# Side-chain substitutions in a nanobody against a Limnobacter DUF3253 protein

The starting design was a 120-residue nanobody (VHH), modelled against a DUF3253 domain-containing protein from Limnobacter.

Target sequence, possibly one domain of the protein: MNSADIDLPNAILTLLAQRRAGASICPSEVARQVGGADWRSWMEPVRQAGRQLAQEGRLRVTQKDATLDPTKPWHGAIRFRLPD

Starting nanobody: EVQLVESGGGLVQPGGSLRLSCTTSTSISSLYAVGWYRQAPGKQRELVASILSDGNTYYADSMKGRFTISRDNARNTVFLEMNNLTTEDTAVYYCNALRWISRTKVGRYWGQGTQVTVSS

Folding the sequences together gives this model.
């Protein structure tokens, strides 16, 4: 409620760690956890954090079961998952 | 650190209008998002509206059509225009800002709030 620095990579990885092995999450699940009703303001920050994690090999970003290249533009709905 | 100061609250009759202001200590062009929340007695703080750096605005469903969020970059101020107020709008209104700290960290900042009271 007061001022805080929000570590979005940690928020993503923490939420995934709470799910079953092999589960995926939507970026909006992270955005809602950190931003509540203001989740839309958090969508781009969360997507950017997910891209950074994927570039570091700490996250896998998928779309329709295909793993996306984190160095290229993404279009449409994506999901976050732990690496294989 | 970003400091936020709200003003413009007060007492208004049902059906009336108010304009709230939130002045920021840093350029608002450097803030990723600025928004308004409110908290009525005995209730949880709830989103009213937000405006992002790209100009996109978002409103809670119950406020849509009555409230307008806008910004004036030259004055480092975000406004909330509130029309057709009812007693259900009585609350403390808080300004909120999000700021990029790094590529993956976001700072979230709150003002002290301004009271809006809708009463006949």
């Amino acid at each position: 409620m007061n001022s805080a620095d929000i570590d979005l990579p940690n928020a993503i990885l923490t939420l995934l760690a709470q799910r079953r092995a092999g589960a995926s999450i939507c970026p909006s699940e992270v955005a809602r956890q950190v931003g509540g009703a203001d989740w839309r303001s958090w969508m781009e920050p969360v997507r950017q954090a997910g891209r950074q994690l994927a570039q570091e090999g700490r996250l896998r970003v998928t779309q329709k079961d295909a793993t996306l290249d984190p160095t290229k533009p993404w279009h449409g709905a994506i999901r976050f998952r732990l690496p294989d | 650190e970003v400091q936020l100061v709200e003003s413009g609250g007060g007492l208004v009759q049902p059906g009336g209008s108010l304009r709230l202001s939130c002045t920021t200590s840093t350029s608002i062009s450097s803030l990723y998002a600025v928004g308004w929340y409110r908290q009525a007695p005995g209730k949880q703080r709830e989103l009213v509206a937000s405006i992002l750096s790209d100009g996109n605005t978002y409103y809670a469903d119950s406020m849509k059509g009555r409230f307008t969020i806008s910004r004036d970059n030259a004055r480092n101020t975000v406004f909330l225009e509130m029309n057709n107020l009812t007693t259900e709008d009585t609350a403390v209104y808080y300004c909120n800002a999000l700021r990029w700290i790094s590529r993956t960290k976001v700072g979230r900042y709150w003002g002290q709030g301004t009271q809006v009271t809708v009463s006949s």

Numbering runs sequentially along each chain, without an antibody numbering scheme. The nanobody's CDR3 lay along a short strand near the target's N-terminus, with Arg108, Val106 and Thr104 making backbone-to-backbone hydrogen bonds to target Ala4, Ile6 and Leu8, respectively. Nearby, binder Leu98 and Trp100 rested on a helical surface bearing target Trp42, Pro45 and Gln48. CDR1, CDR2 and framework Leu47 covered the adjoining patch, from target Ala37 to Pro45.

Nothing here was measured: the structures were predicted, and every effect on binding is a computational judgment of the modelled interface. Each trial was built on and compared with the best design so far, called the reference.

## Trial 1: R108Y

Binder Arg108 paired its backbone with target Ala4 and also hydrogen-bonded to the backbone of Val34. The R108Y variant's predicted engagement with the target faded. Tyr108 lay against target Trp42, but both hydrogen bonds disappeared, as did some contacts of binder residues 103 to 105. The new aromatic contact apparently could not replace what arginine offered.

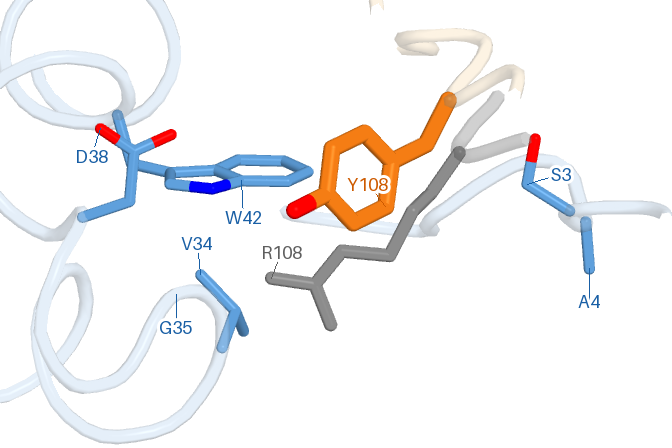
R108Y near target Ala4, Val34 and Trp42, with the old side chain gray, the new one orange and target residues blue. These views use one predicted model apiece and draw its polar contacts as dashes; some don't hold up in repeat predictions, and the text doesn't count them.

## Trial 2: Y32E/Y109H

In CDR1, Tyr32 touched target Ser41 and Pro45 and hydrogen-bonded to the Ser41 backbone, while Tyr109 in CDR3 rested on target Ser3. When Y32E/Y109H was introduced, predicted binding held steady, and the reference stayed. Glu32 kept only the Pro45 contact, binder Ala33 picked up Ser41, and His109 merely grazed target Asn2 and Ser3. Neither tyrosine looked essential, although opposing effects could have cancelled.

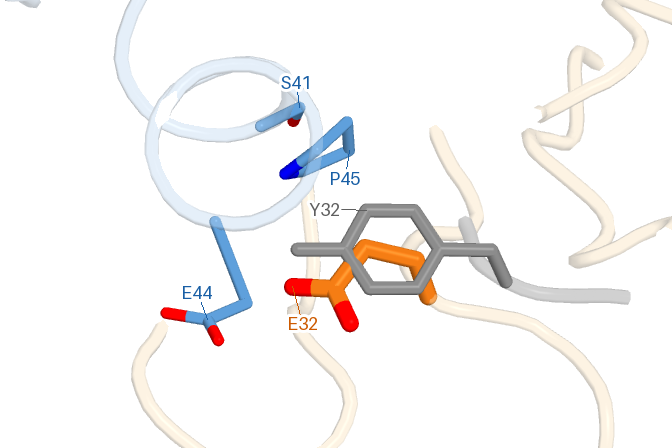
Y32E beside target Ser41, Glu44 and Pro45.

## Trial 3: R103M/V106W

Binder Arg103 hydrogen-bonded to target Gln48 and Gln52. Val106 paired with the backbone of target Ile6 and sat against Trp42 and Pro45. The computed consequence of R103M/V106W was greatly weakened binding, with no reliable placement on the target. Tryptophan may have been too bulky for the valine's space, and methionine lacks arginine's polar tip, but the effects could not be separated.

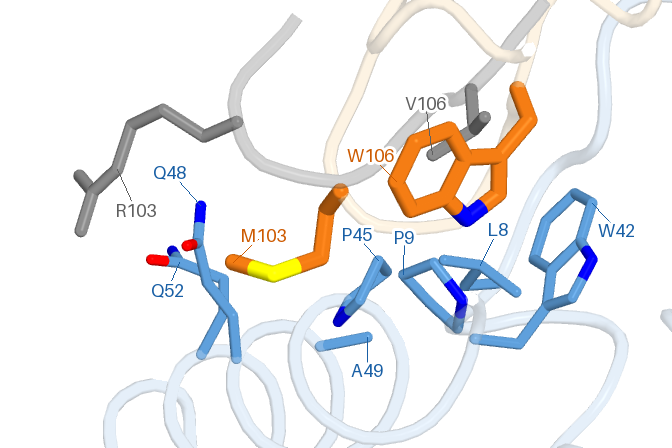
R103M/V106W overlaid on the earlier design's pose, near target Trp42, Pro45, Gln48 and Gln52.

## Trial 4: I101E/T104D

Binder Ile101 leaned on target Asp5. Thr104, besides its backbone bond to target Leu8, touched Pro9, Ala49 and Gln52. I101E/T104D was predicted to be a far worse binder, and its position on the target was uncertain. Both substitutions added negative charge facing an already acidic region, so repulsion was a plausible cause.

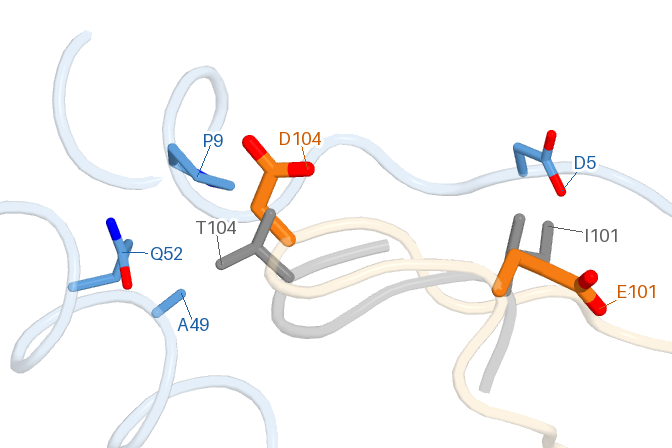
I101E/T104D with target Asp5, Pro9, Ala49 and Gln52.

## Trial 5: R108P

This substitution put proline in place of binder Arg108, the partner of target Ala4 and Val34. It left the predicted hold on the target much looser, without a dependable bound structure. Proline has no backbone NH and restricts the chain's geometry, which probably disrupted the strand pairing on top of removing arginine's side chain.

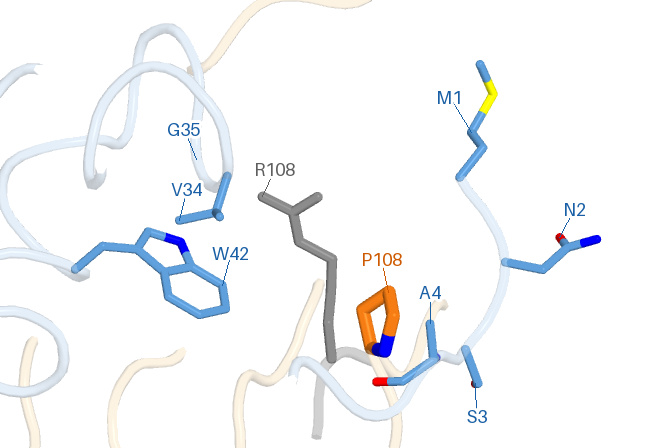
R108P overlaid on the earlier design's pose, near target Ala4, Val34 and Trp42.

## Trial 6: L98T

Leu98, near the base of CDR3, sat against target Trp42. Predicted engagement fell sharply with L98T, and the complex could not be modelled convincingly. Threonine is shorter and more polar than leucine, so it may have left the tryptophan poorly covered.

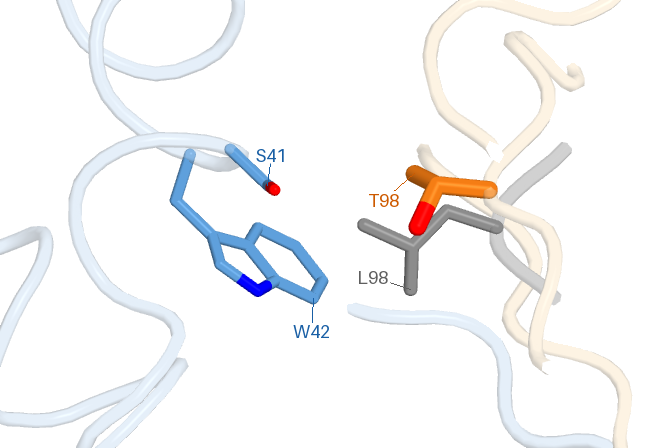
L98T next to target Ser41 and Trp42.

## Trial 7: G107F

Binder Gly107 lay between the strand-pairing residues Val106 and Arg108 and only brushed target Ala4 and Asp5. With G107F in the reference, predicted binding declined steeply, and no trustworthy pose emerged. Glycine may have been needed for its small size or backbone freedom, neither of which shows up as a contact.

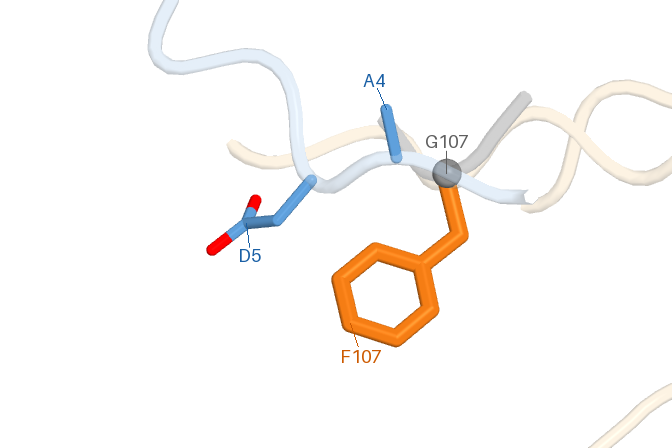
G107F beside target Ala4 and Asp5.

## Trial 8: L98Y

Here binder Leu98, the neighbor of target Trp42, became a larger aromatic residue. The predicted consequence of L98Y was much weaker binding, again with no clear placement. Since both threonine and tyrosine fared badly, the site seemed to favor leucine's particular size and nonpolar shape.

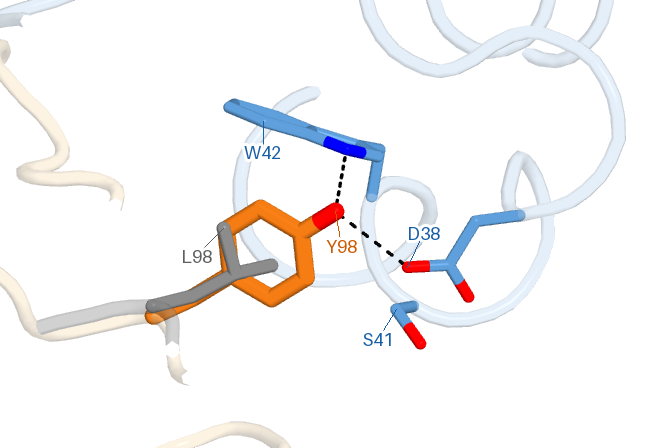
L98Y among target Asp38, Ser41 and Trp42.

## Trial 9: Y32L

Binder Tyr32, which hydrogen-bonded to target Ser41 and touched Pro45, was now changed alone. Y32L was computed to be a better binder and became the reference.

Leu32 retained only the Pro45 contact. Elsewhere, binder Arg103 let go of target Gln48, Thr104 of Ala49, and Lys105 of Asp7, so the contacts did not explain the gain. A compact nonpolar side chain may simply have suited the proline ring better than tyrosine or the glutamate tried earlier.

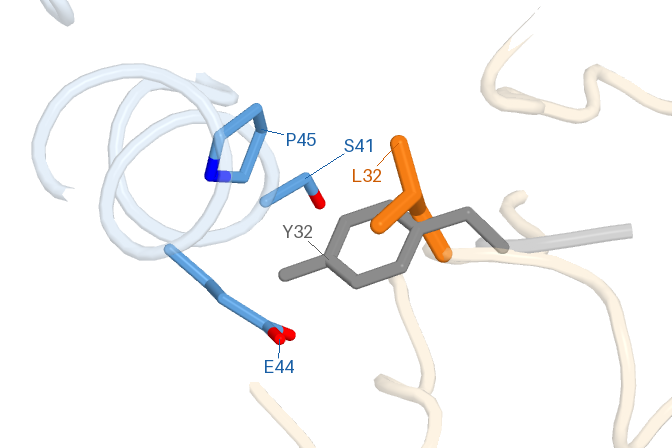
Y32L facing target Ser41, Glu44 and Pro45.

## Trial 10: Y58F

Binder Tyr58, at the end of CDR2, lay against target Arg40. Y58F left the modelled hold as it was and was not carried forward. Phe58 made the same contact, suggesting that the hydroxyl contributed little.

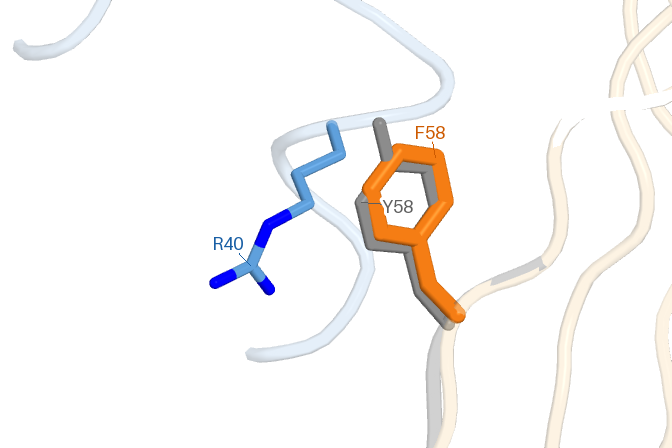
Y58F against target Arg40.

## Trial 11: R108Y

In the Leu32 reference, binder Arg108 kept its backbone bond to target Ala4 but lacked the one to Val34. The R108Y variant's engagement was again predicted to weaken. This time Tyr108 preserved the Ala4 bond and lay against target Ala4, Ile6 and Trp42. Lost hydrogen bonds therefore could not account for both tyrosine results. Arginine's flexibility or positive charge may have mattered in this acidic neighborhood.

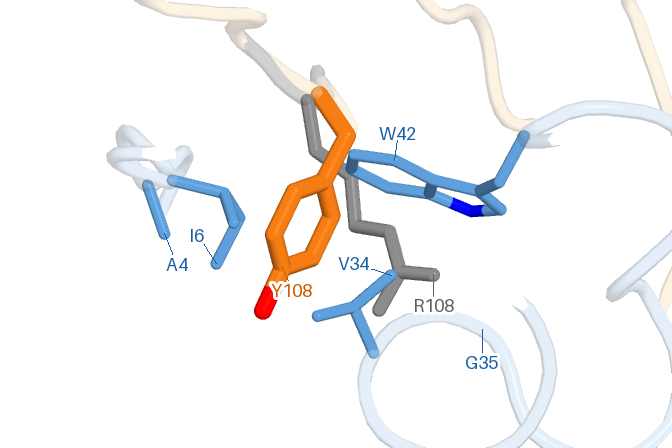
R108Y with target Ala4, Ile6, Val34 and Trp42.

## Trial 12: L32Y/W100L

Binder Leu32 touched target Pro45, and Trp100 covered Pro45 and Gln48. When L32Y/W100L was introduced, predicted binding dropped a long way. The restored Tyr32 regained its hydrogen bond to target Ser41, whereas Leu100 hardly reached Pro45 and lost Gln48. The reversion undid an earlier gain, but the size of the drop suggested that losing tryptophan's broad ring was costly too.

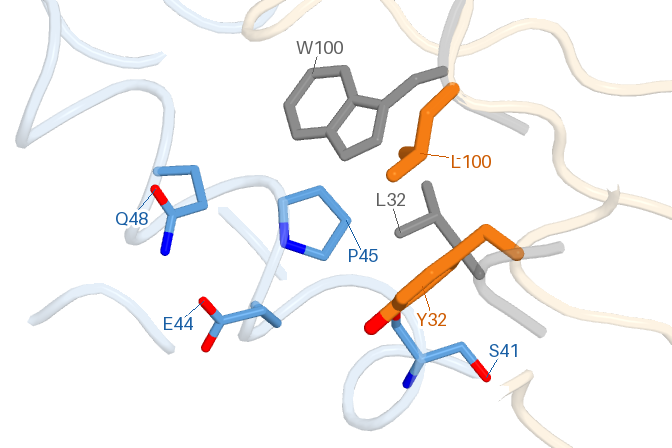
L32Y/W100L around target Ser41, Glu44, Pro45 and Gln48.

## Trial 13: S53R

Ser53 in CDR2 made only glancing contact with target Glu44. The computed consequence of S53R was stronger binding, and the variant became the reference. Arg53 formed a salt bridge with Glu44, while binder Trp100 gained contact with target Leu8 and Lys105 returned to Asp7. The likely benefit was a long, positive side chain reaching a carboxylate that serine had left largely unused.

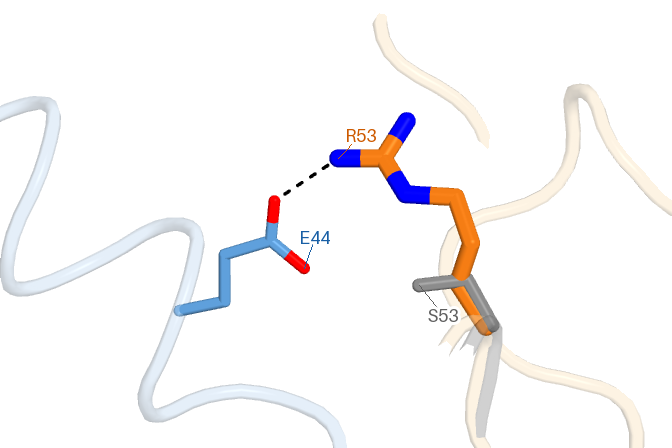
S53R near target Glu44.

## Trial 14: A33K/K105R

Binder Ala33 touched target Ser41, and Lys105 lay along target Ile6 and Asp7. A33K/K105R was predicted to be a better binder, and both substitutions were carried forward.

Lys33 kept the Ser41 contact and formed a salt bridge with target Asp38, while Arg105 bridged to Asp5 and Asp7. Binder Thr104 also gained contact with target Gln52, and Arg108 recovered its bond to Val34. Charge complementarity probably helped, though neither substitution could be credited alone.

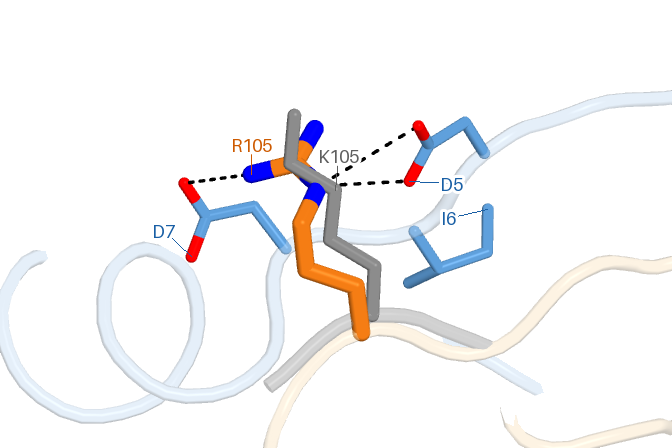
K105R alongside target Asp5, Ile6 and Asp7.

## Trial 15: N96P

Asn96, at the start of CDR3, scarcely contacted target Asp38. N96P left the predicted hold far looser. Pro96 had no consistent target contact, and both the bridge from binder Arg53 to target Glu44 and the bond from Arg108 to Val34 were lost. Such distant losses suggested that proline distorted the loop's base and shifted how the nanobody sat.

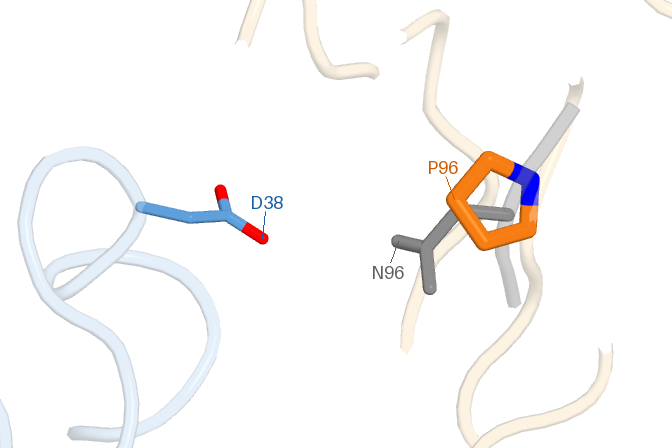
N96P near target Asp38.

## Trial 16: T104E

Binder Thr104 paired with the backbone of target Leu8 and touched Pro9 and Gln52. The T104E variant's modelled engagement declined. Glu104 kept the backbone bond and the Pro9 contact, but lost Gln52 and came close to target Glu56. Like-charge repulsion was a reasonable explanation, consistent with the earlier double variant carrying Asp104.

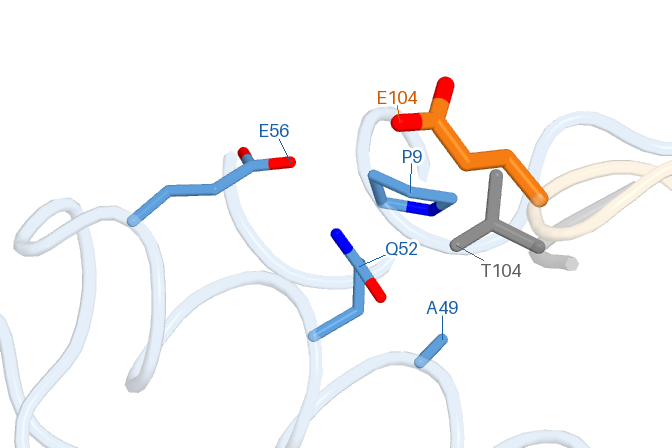
T104E with target Pro9, Ala49, Gln52 and Glu56.

## Trial 17: R105M

Binder Arg105 formed salt bridges with target Asp5 and Asp7. When R105M was introduced, predicted binding held steady, and arginine was retained. Met105 lay against both aspartates despite having no charge. These bridges may have been worth little, as is common where water competes for the charges. That hinted, without proof, that Lys33 supplied more of the gain in trial 14.

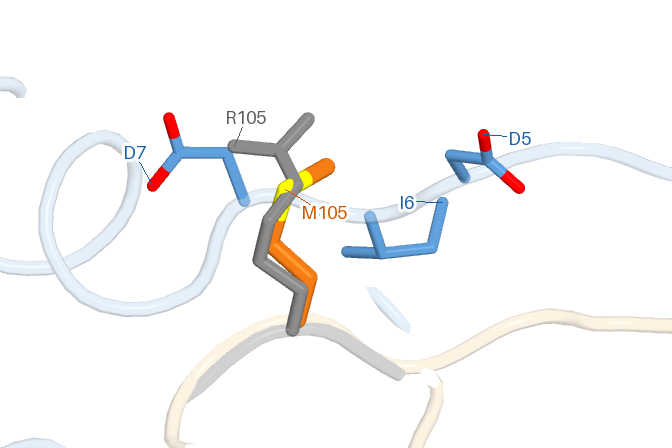
R105M along target Asp5, Ile6 and Asp7.

## Trial 18: Y109F

Binder Tyr109 rested on target Ser3. The computed consequence of Y109F was preserved binding, so the reference did not change. Phe109 made no persistent target contact, and binder Thr104 lost its contact with target Gln52. As with histidine earlier, the result suggested that position 109 was peripheral.

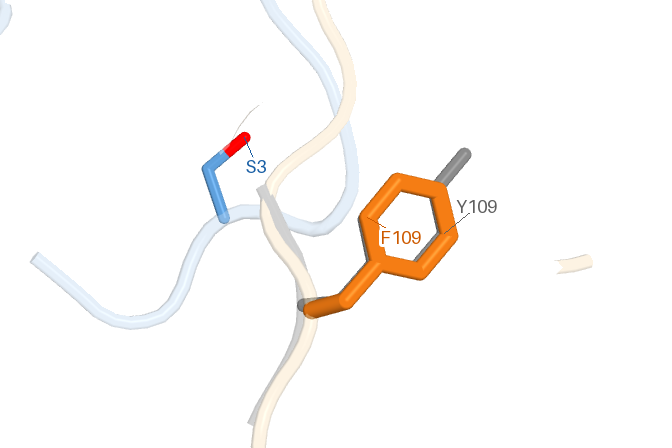
Y109F beside target Ser3.

## The resulting design

The best design was the reference from trial 14, carrying Y32L/A33K/S53R/K105R. It was predicted to bind far better than the starting nanobody, and its interface was modelled with confidence.

Final nanobody: EVQLVESGGGLVQPGGSLRLSCTTSTSISSLLKVGWYRQAPGKQRELVASILRDGNTYYADSMKGRFTISRDNARNTVFLEMNNLTTEDTAVYYCNALRWISRTRVGRYWGQGTQVTVSS

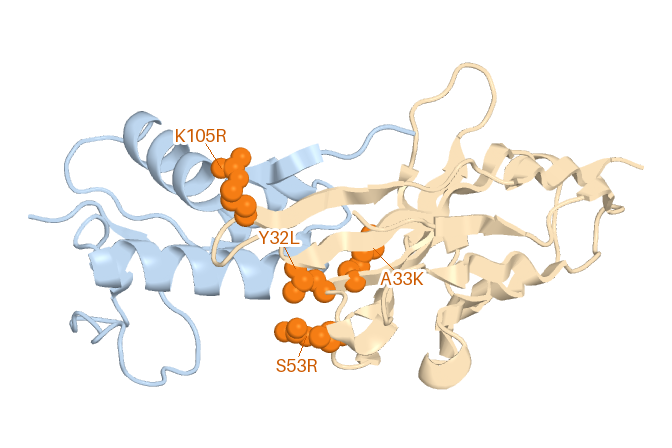
The whole final complex, with the target pale blue, the binder pale orange and the side chains that differ from the start shown as orange spheres.

## What this target wants from a binder

The predictions favored a CDR3 that pairs with the target's N-terminal strand through the backbones of binder residues 104, 106 and 108. Threonine, valine and arginine, respectively, were the preferred side chains, although valine was replaced only in a double variant. Gly107 and Asn96 appeared to support this arrangement despite making little contact themselves.

On the helical surface, they favored closely fitted hydrophobic residues: binder Leu98 against target Trp42, Leu32 against Pro45, and probably the broad ring of Trp100 across Leu8, Pro45 and Gln48.

They also favored positive charges facing target acids, most clearly binder Arg53 at Glu44 and probably Lys33 at Asp38. Position 105 accepted a long neutral side chain as readily as arginine, and positions 58 and 109 did without their hydroxyls.

The predictions argued against proline at 96 or 108, tyrosine at 108, a bulky ring at 107, and either threonine or tyrosine at 98. They also disfavored negative charge at 104 and, less certainly because these came from double variants, an acid at 101 or tryptophan at 106.